User: How does a nanobody grip a surface where greasy side chains and exposed backbone lie among acidic residues? That is the problem at this site on a DUF2288 domain-containing protein from Pseudomonadota.

Target: MSVDTAGLKGKESMEEEKAKILGETAQIPWKDLQPWFAKGAVVNVSPELNLVDVAYALSIDDKERFERWTDENTVGAVTDAQALEWFDSNASLWAVVVRPWILVQVPAVE

Starting nanobody: QVQLQESGGGLVQPGGSLRLSCAASGTKGVIKLMGWYRQAPGKERELVASINSQGGTIYAESVEGRFTISRDNVKNTLYLQMNSLKPEDTAMYYCRDLEDRSWGQGTQVTVSS

Expert: It has to cover the nonpolar parts while giving buried polar groups a partner. Here CDR1 rests on the helix carrying target A19, L22 and G23, while CDR2 reaches across L22 toward target V52 and W94. Numbering is sequential along each chain, rather than by an antibody scheme. Every structure and outcome here is computed, not measured.

User: As a first step, does Q54S in CDR2 push affinity up or down?

Expert: Far down, by prediction. Binder Q54 packs against target A26 and W94 and hydrogen-bonds to the Q27 backbone. Serine may be too short to do the same, and no reliable binding mode emerges.

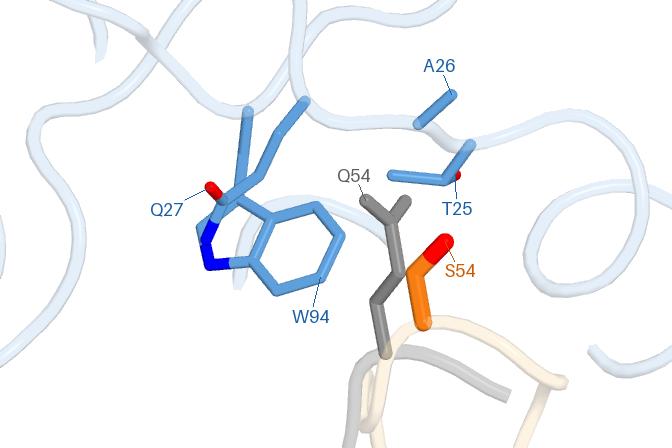
Q54S near target A26, Q27 and W94, with the old side chain gray, the new one orange and target residues blue. Here and below, any dashes link polar atoms that lie close in one sampled model; only those that persist from model to model count as bonds in the text.

User: Does I58F, also in CDR2, improve the fit?

Expert: No, predicted binding worsens sharply, and the complex becomes uncertain. Binder I58 nestles against target K18, A19, L22 and V52, where a rigid ring probably lacks room.

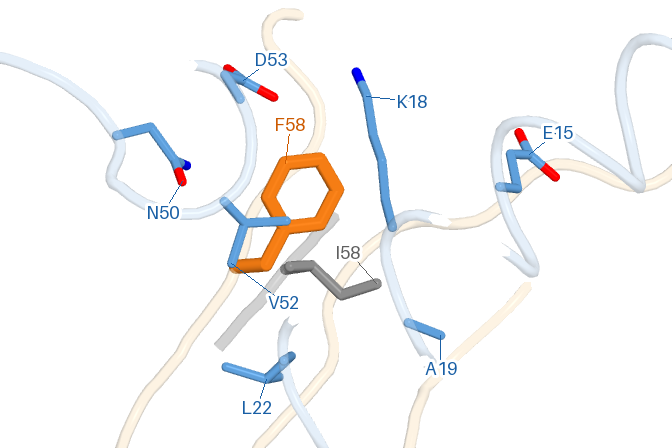
I58F with target K18, A19, L22 and V52.

User: What would you expect from G55P in the same loop?

Expert: Expect much weaker binding. Binder G55 only grazes target W94, yet proline leaves the placement unresolved. The loop may need a backbone shape that proline cannot adopt.

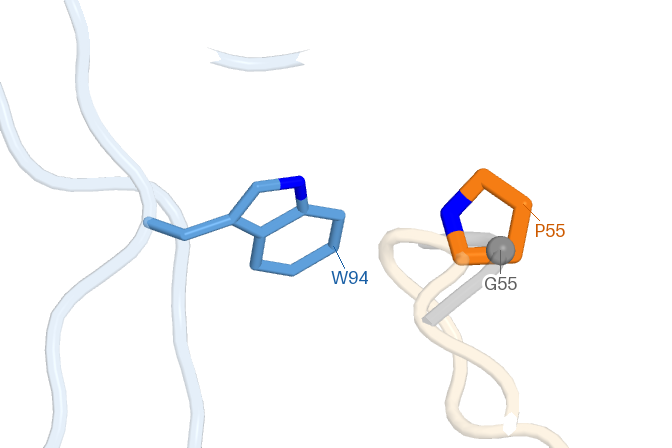
G55P beside target W94.

User: And G56D next door: tighter, looser or the same?

Expert: Much looser in the prediction, with no dependable pose. Binder G56 lightly touches target L22 and W94, nonpolar neighbors that would probably compensate a carboxylate poorly for losing water.

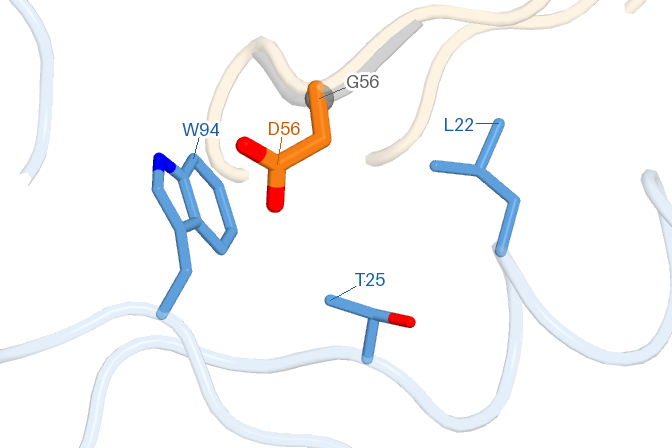
G56D laid onto the earlier design's pose, with target L22, T25 and W94.

User: Which way does Q54W move affinity?

Expert: Down, as modelled. Tryptophan lies against target T25 and W94 but gives up the A26 contact and the Q27 hydrogen bond. Binder K32 also stops packing against target G23, and binder N52 loses its bond to the T25 backbone. Bulk seems a poor substitute for glutamine's reach and amide.

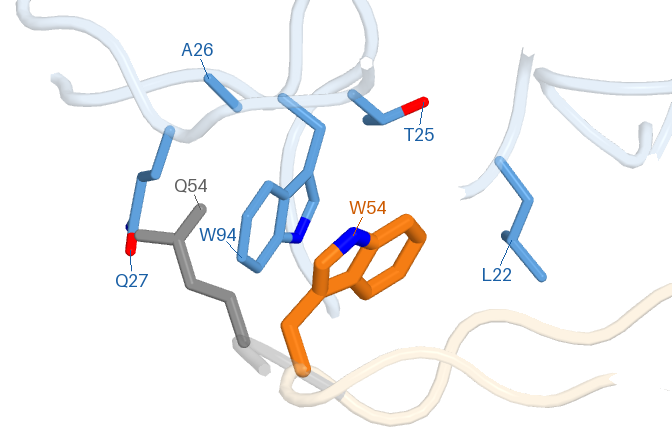
Q54W with target T25, A26, Q27 and W94.

User: Does T57L in CDR2 make the surfaces more complementary?

Expert: No, computed binding worsens. The backbone of binder T57 hydrogen-bonds to target N50. Leucine loses that bond and merely brushes N50 and L22, which may explain the decline.

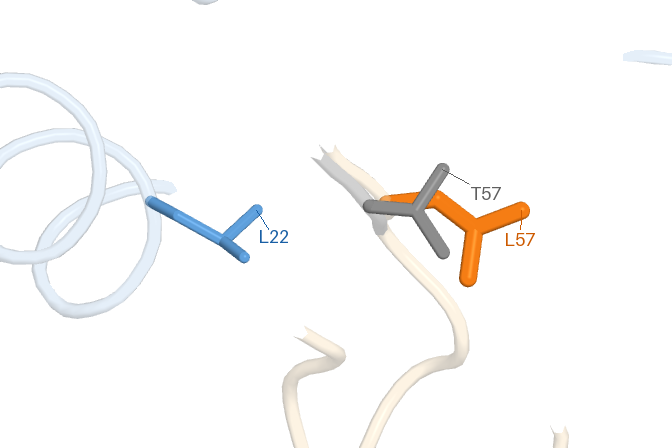
T57L beside target L22.

User: What should I expect from L33F in CDR1?

Expert: Much weaker binding, likely. Binder L33 sits against target A19, L22 and G23, a stretch of helix that may suit leucine's shape better than a flat ring. The variant finds no convincing placement.

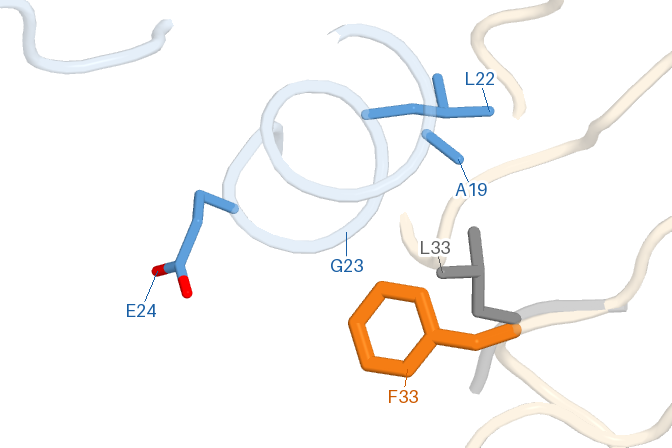
L33F laid onto the earlier design's pose, with target A19, L22 and G23.

User: Your verdict on T57F?

Expert: Much tighter, by prediction, so it becomes the running best. Phenylalanine keeps the backbone hydrogen bond to target N50, while binder K32 loses its packing against target G23 and binder I58 its contact with L22. These contacts do not explain the gain.

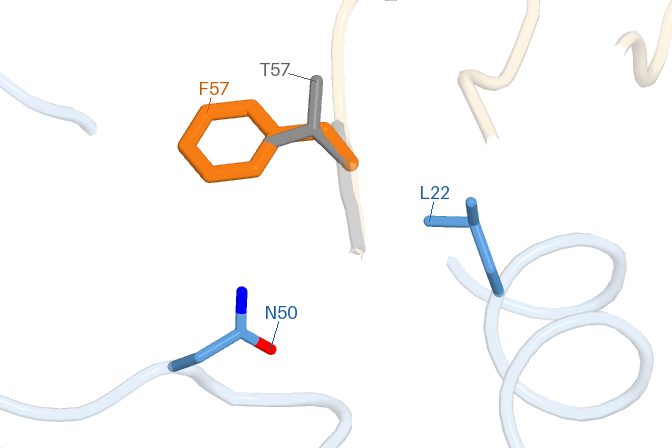
T57F with target L22 and N50.

User: With F57 carried forward, does G56K raise or lower affinity?

Expert: It lowers predicted affinity greatly. Lysine goes beyond glycine's light touch, packing against target L22 and W94 and hydrogen-bonding to Q105. However, binder F57 loses its backbone bond to target N50, and partly burying a charge may add to the cost.

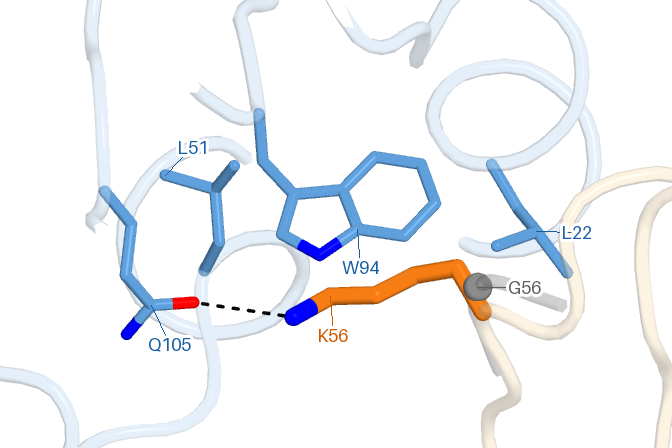
G56K with target L22, W94 and Q105.

User: Does G56Y improve complementarity?

Expert: Yes, modelled binding improves, and Y56 joins F57 in the running best. Where glycine made little contact, tyrosine meets target L22, T25, L51, V52 and W94 and hydrogen-bonds to Q105 and the L51 backbone. It seems to fill a nonpolar hollow and satisfy its polar edge. Nearby, binder I58 trades target A19 for L22, and at target E15, binder L47 gains a backbone bond as binder A60 loses contact.

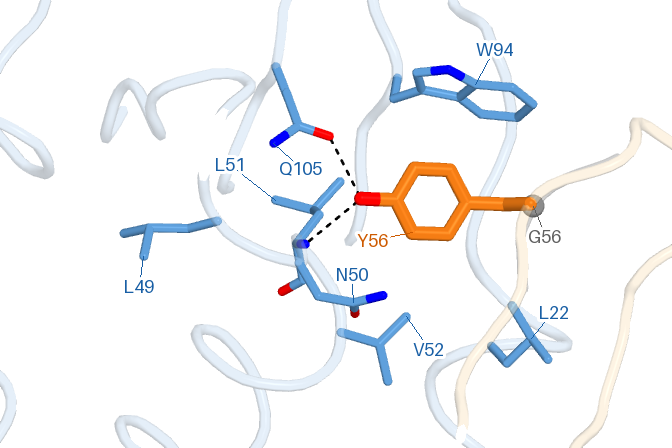
G56Y with target L22, L51, V52, W94 and Q105.

User: What would L33Y do on that background?

Expert: Expect far weaker binding. Binder L33 touches target L22 and G23 here, whereas tyrosine touches A19 and G23. Binder I58 also loses L22, although Y56 gains target N50. As with phenylalanine, a ring appears to fit this helix poorly.

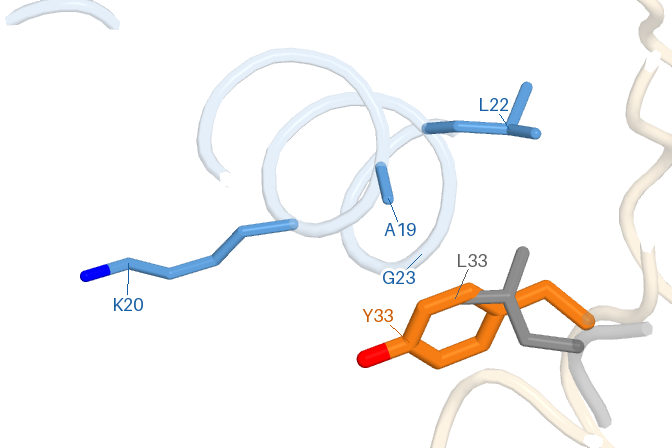
L33Y with target A19, L22 and G23.

User: Tighter, looser or the same for I58V?

Expert: Tighter, as computed, so V58 enters the running best. Valine keeps isoleucine's contacts with target K18, L22 and V52. Binder Y37 regains a hydrogen bond to target E16, though binder L47 loses its bond to E15 and binder E64 nears the like-charged target D53. The smaller side chain may let the surfaces settle more comfortably.

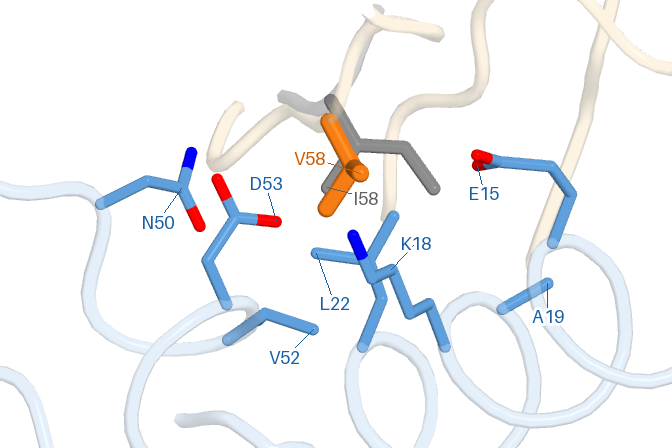
I58V with target K18, L22 and V52.

User: Does Y56I send affinity up or down?

Expert: Steeply down, in the prediction. Isoleucine touches target L22, T25 and W94, but loses tyrosine's packing against N50, L51 and V52 and both its hydrogen bonds. Binder Q54 also leaves target W94. Hydrophobicity alone seems insufficient.

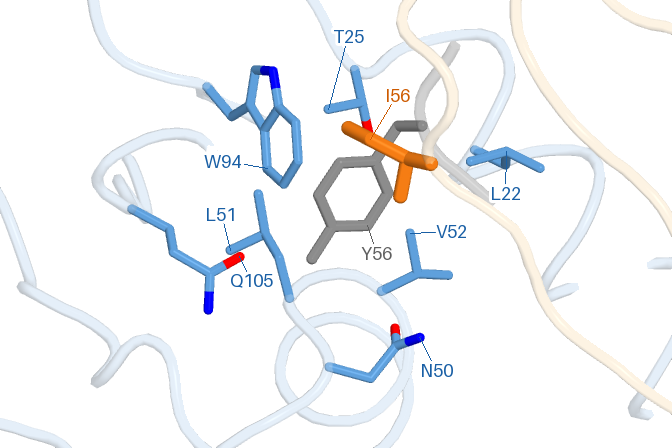
Y56I with target L22, L51, V52, W94 and Q105.

User: Does Y56L give a better fit?

Expert: No, predicted binding is much worse. Leucine reaches the same target residues as isoleucine and likewise cannot bond to L51 or Q105, while binder Q54 loses target A26. Moving the branch apparently cannot replace the ring and hydroxyl.

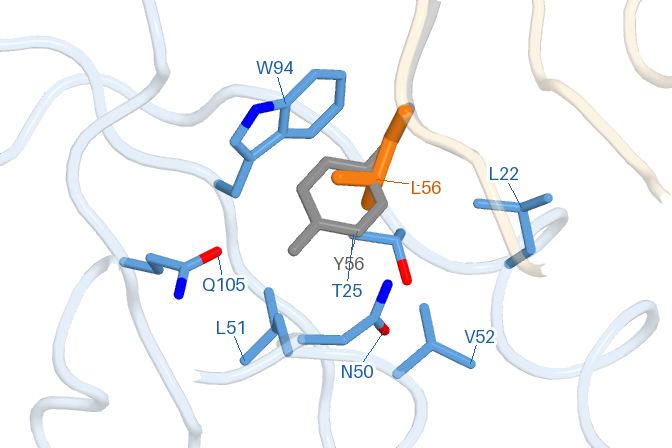
Y56L with target L22, L51, V52, W94 and Q105.

User: What do you expect of I51W, at the start of CDR2?

Expert: Considerably weaker binding, probably. Both side chains only skim target L22. Binder L47 regains its bond to target E15, but binder Y37 loses E16 and V58 loses K18. The extra bulk may disturb the loop's footing.

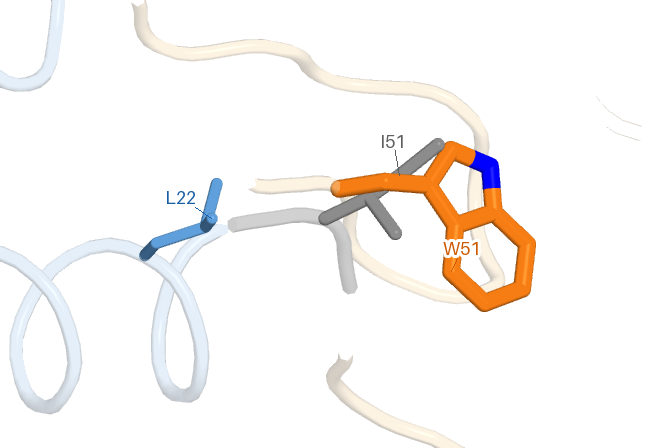
I51W beside target L22.

User: What is the verdict on Y56D?

Expert: Far looser, by prediction, with no trustworthy arrangement of the complex. Aspartate removes the ring that covered target L22, V52 and W94 and seems too short to bond to L51 and Q105. Charge again appears unwelcome here.

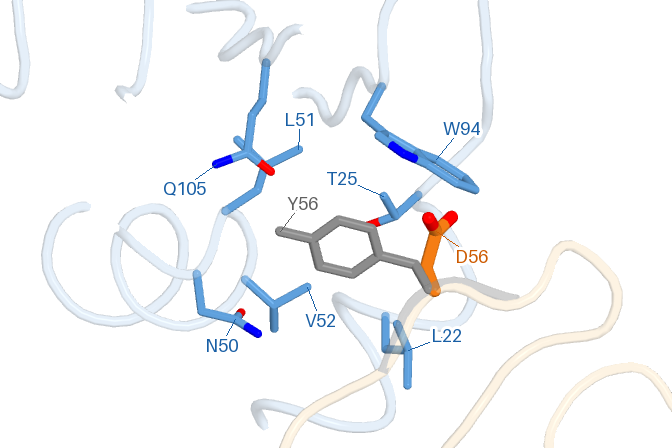
Y56D laid onto the earlier design's pose, with target L22, L51, V52, W94 and Q105.

User: Which design is best overall?

Expert: The one combining G56Y, T57F and I58V. It is predicted to bind far better than the starting nanobody, with a confidently modelled interface.

Final design: QVQLQESGGGLVQPGGSLRLSCAASGTKGVIKLMGWYRQAPGKERELVASINSQGYFVYAESVEGRFTISRDNVKNTLYLQMNSLKPEDTAMYYCRDLEDRSWGQGTQVTVSS

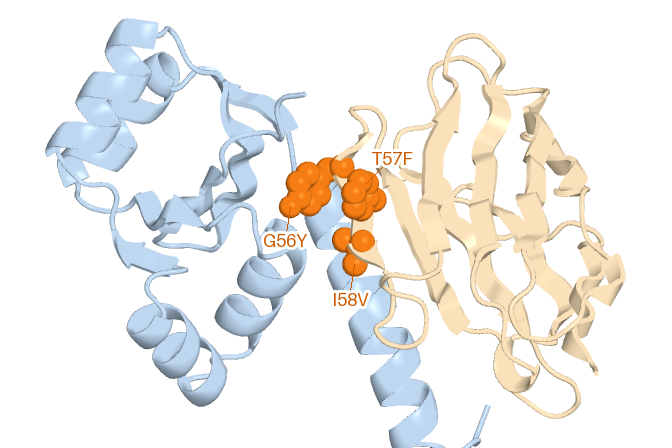
The whole final complex, with the target pale blue, the binder pale orange and side chains that differ from the start as orange spheres.

User: So what does this target want from a binder?

Expert: The predictions favor an interface carried by CDR2 around target L22 and W94. At binder position 56 they prefer tyrosine, whose ring and hydroxyl can serve both the hollow and its polar partners, L51 and Q105. At 57 they prefer phenylalanine, for unclear reasons, with the backbone bond to target N50 intact. At 58 they favor a small branched side chain against target K18, L22 and V52.

They also favor keeping binder Q54 for its reach to the target Q27 backbone, L33 against the helix, G55 in the loop and I51 at its base. Binder N52 and Y37 supply further hydrogen bonds, though neither is varied. The predictions disfavor rings at 33, 51 and 58, serine or tryptophan at 54, proline at 55, leucine at 57, and charged or purely aliphatic side chains at 56.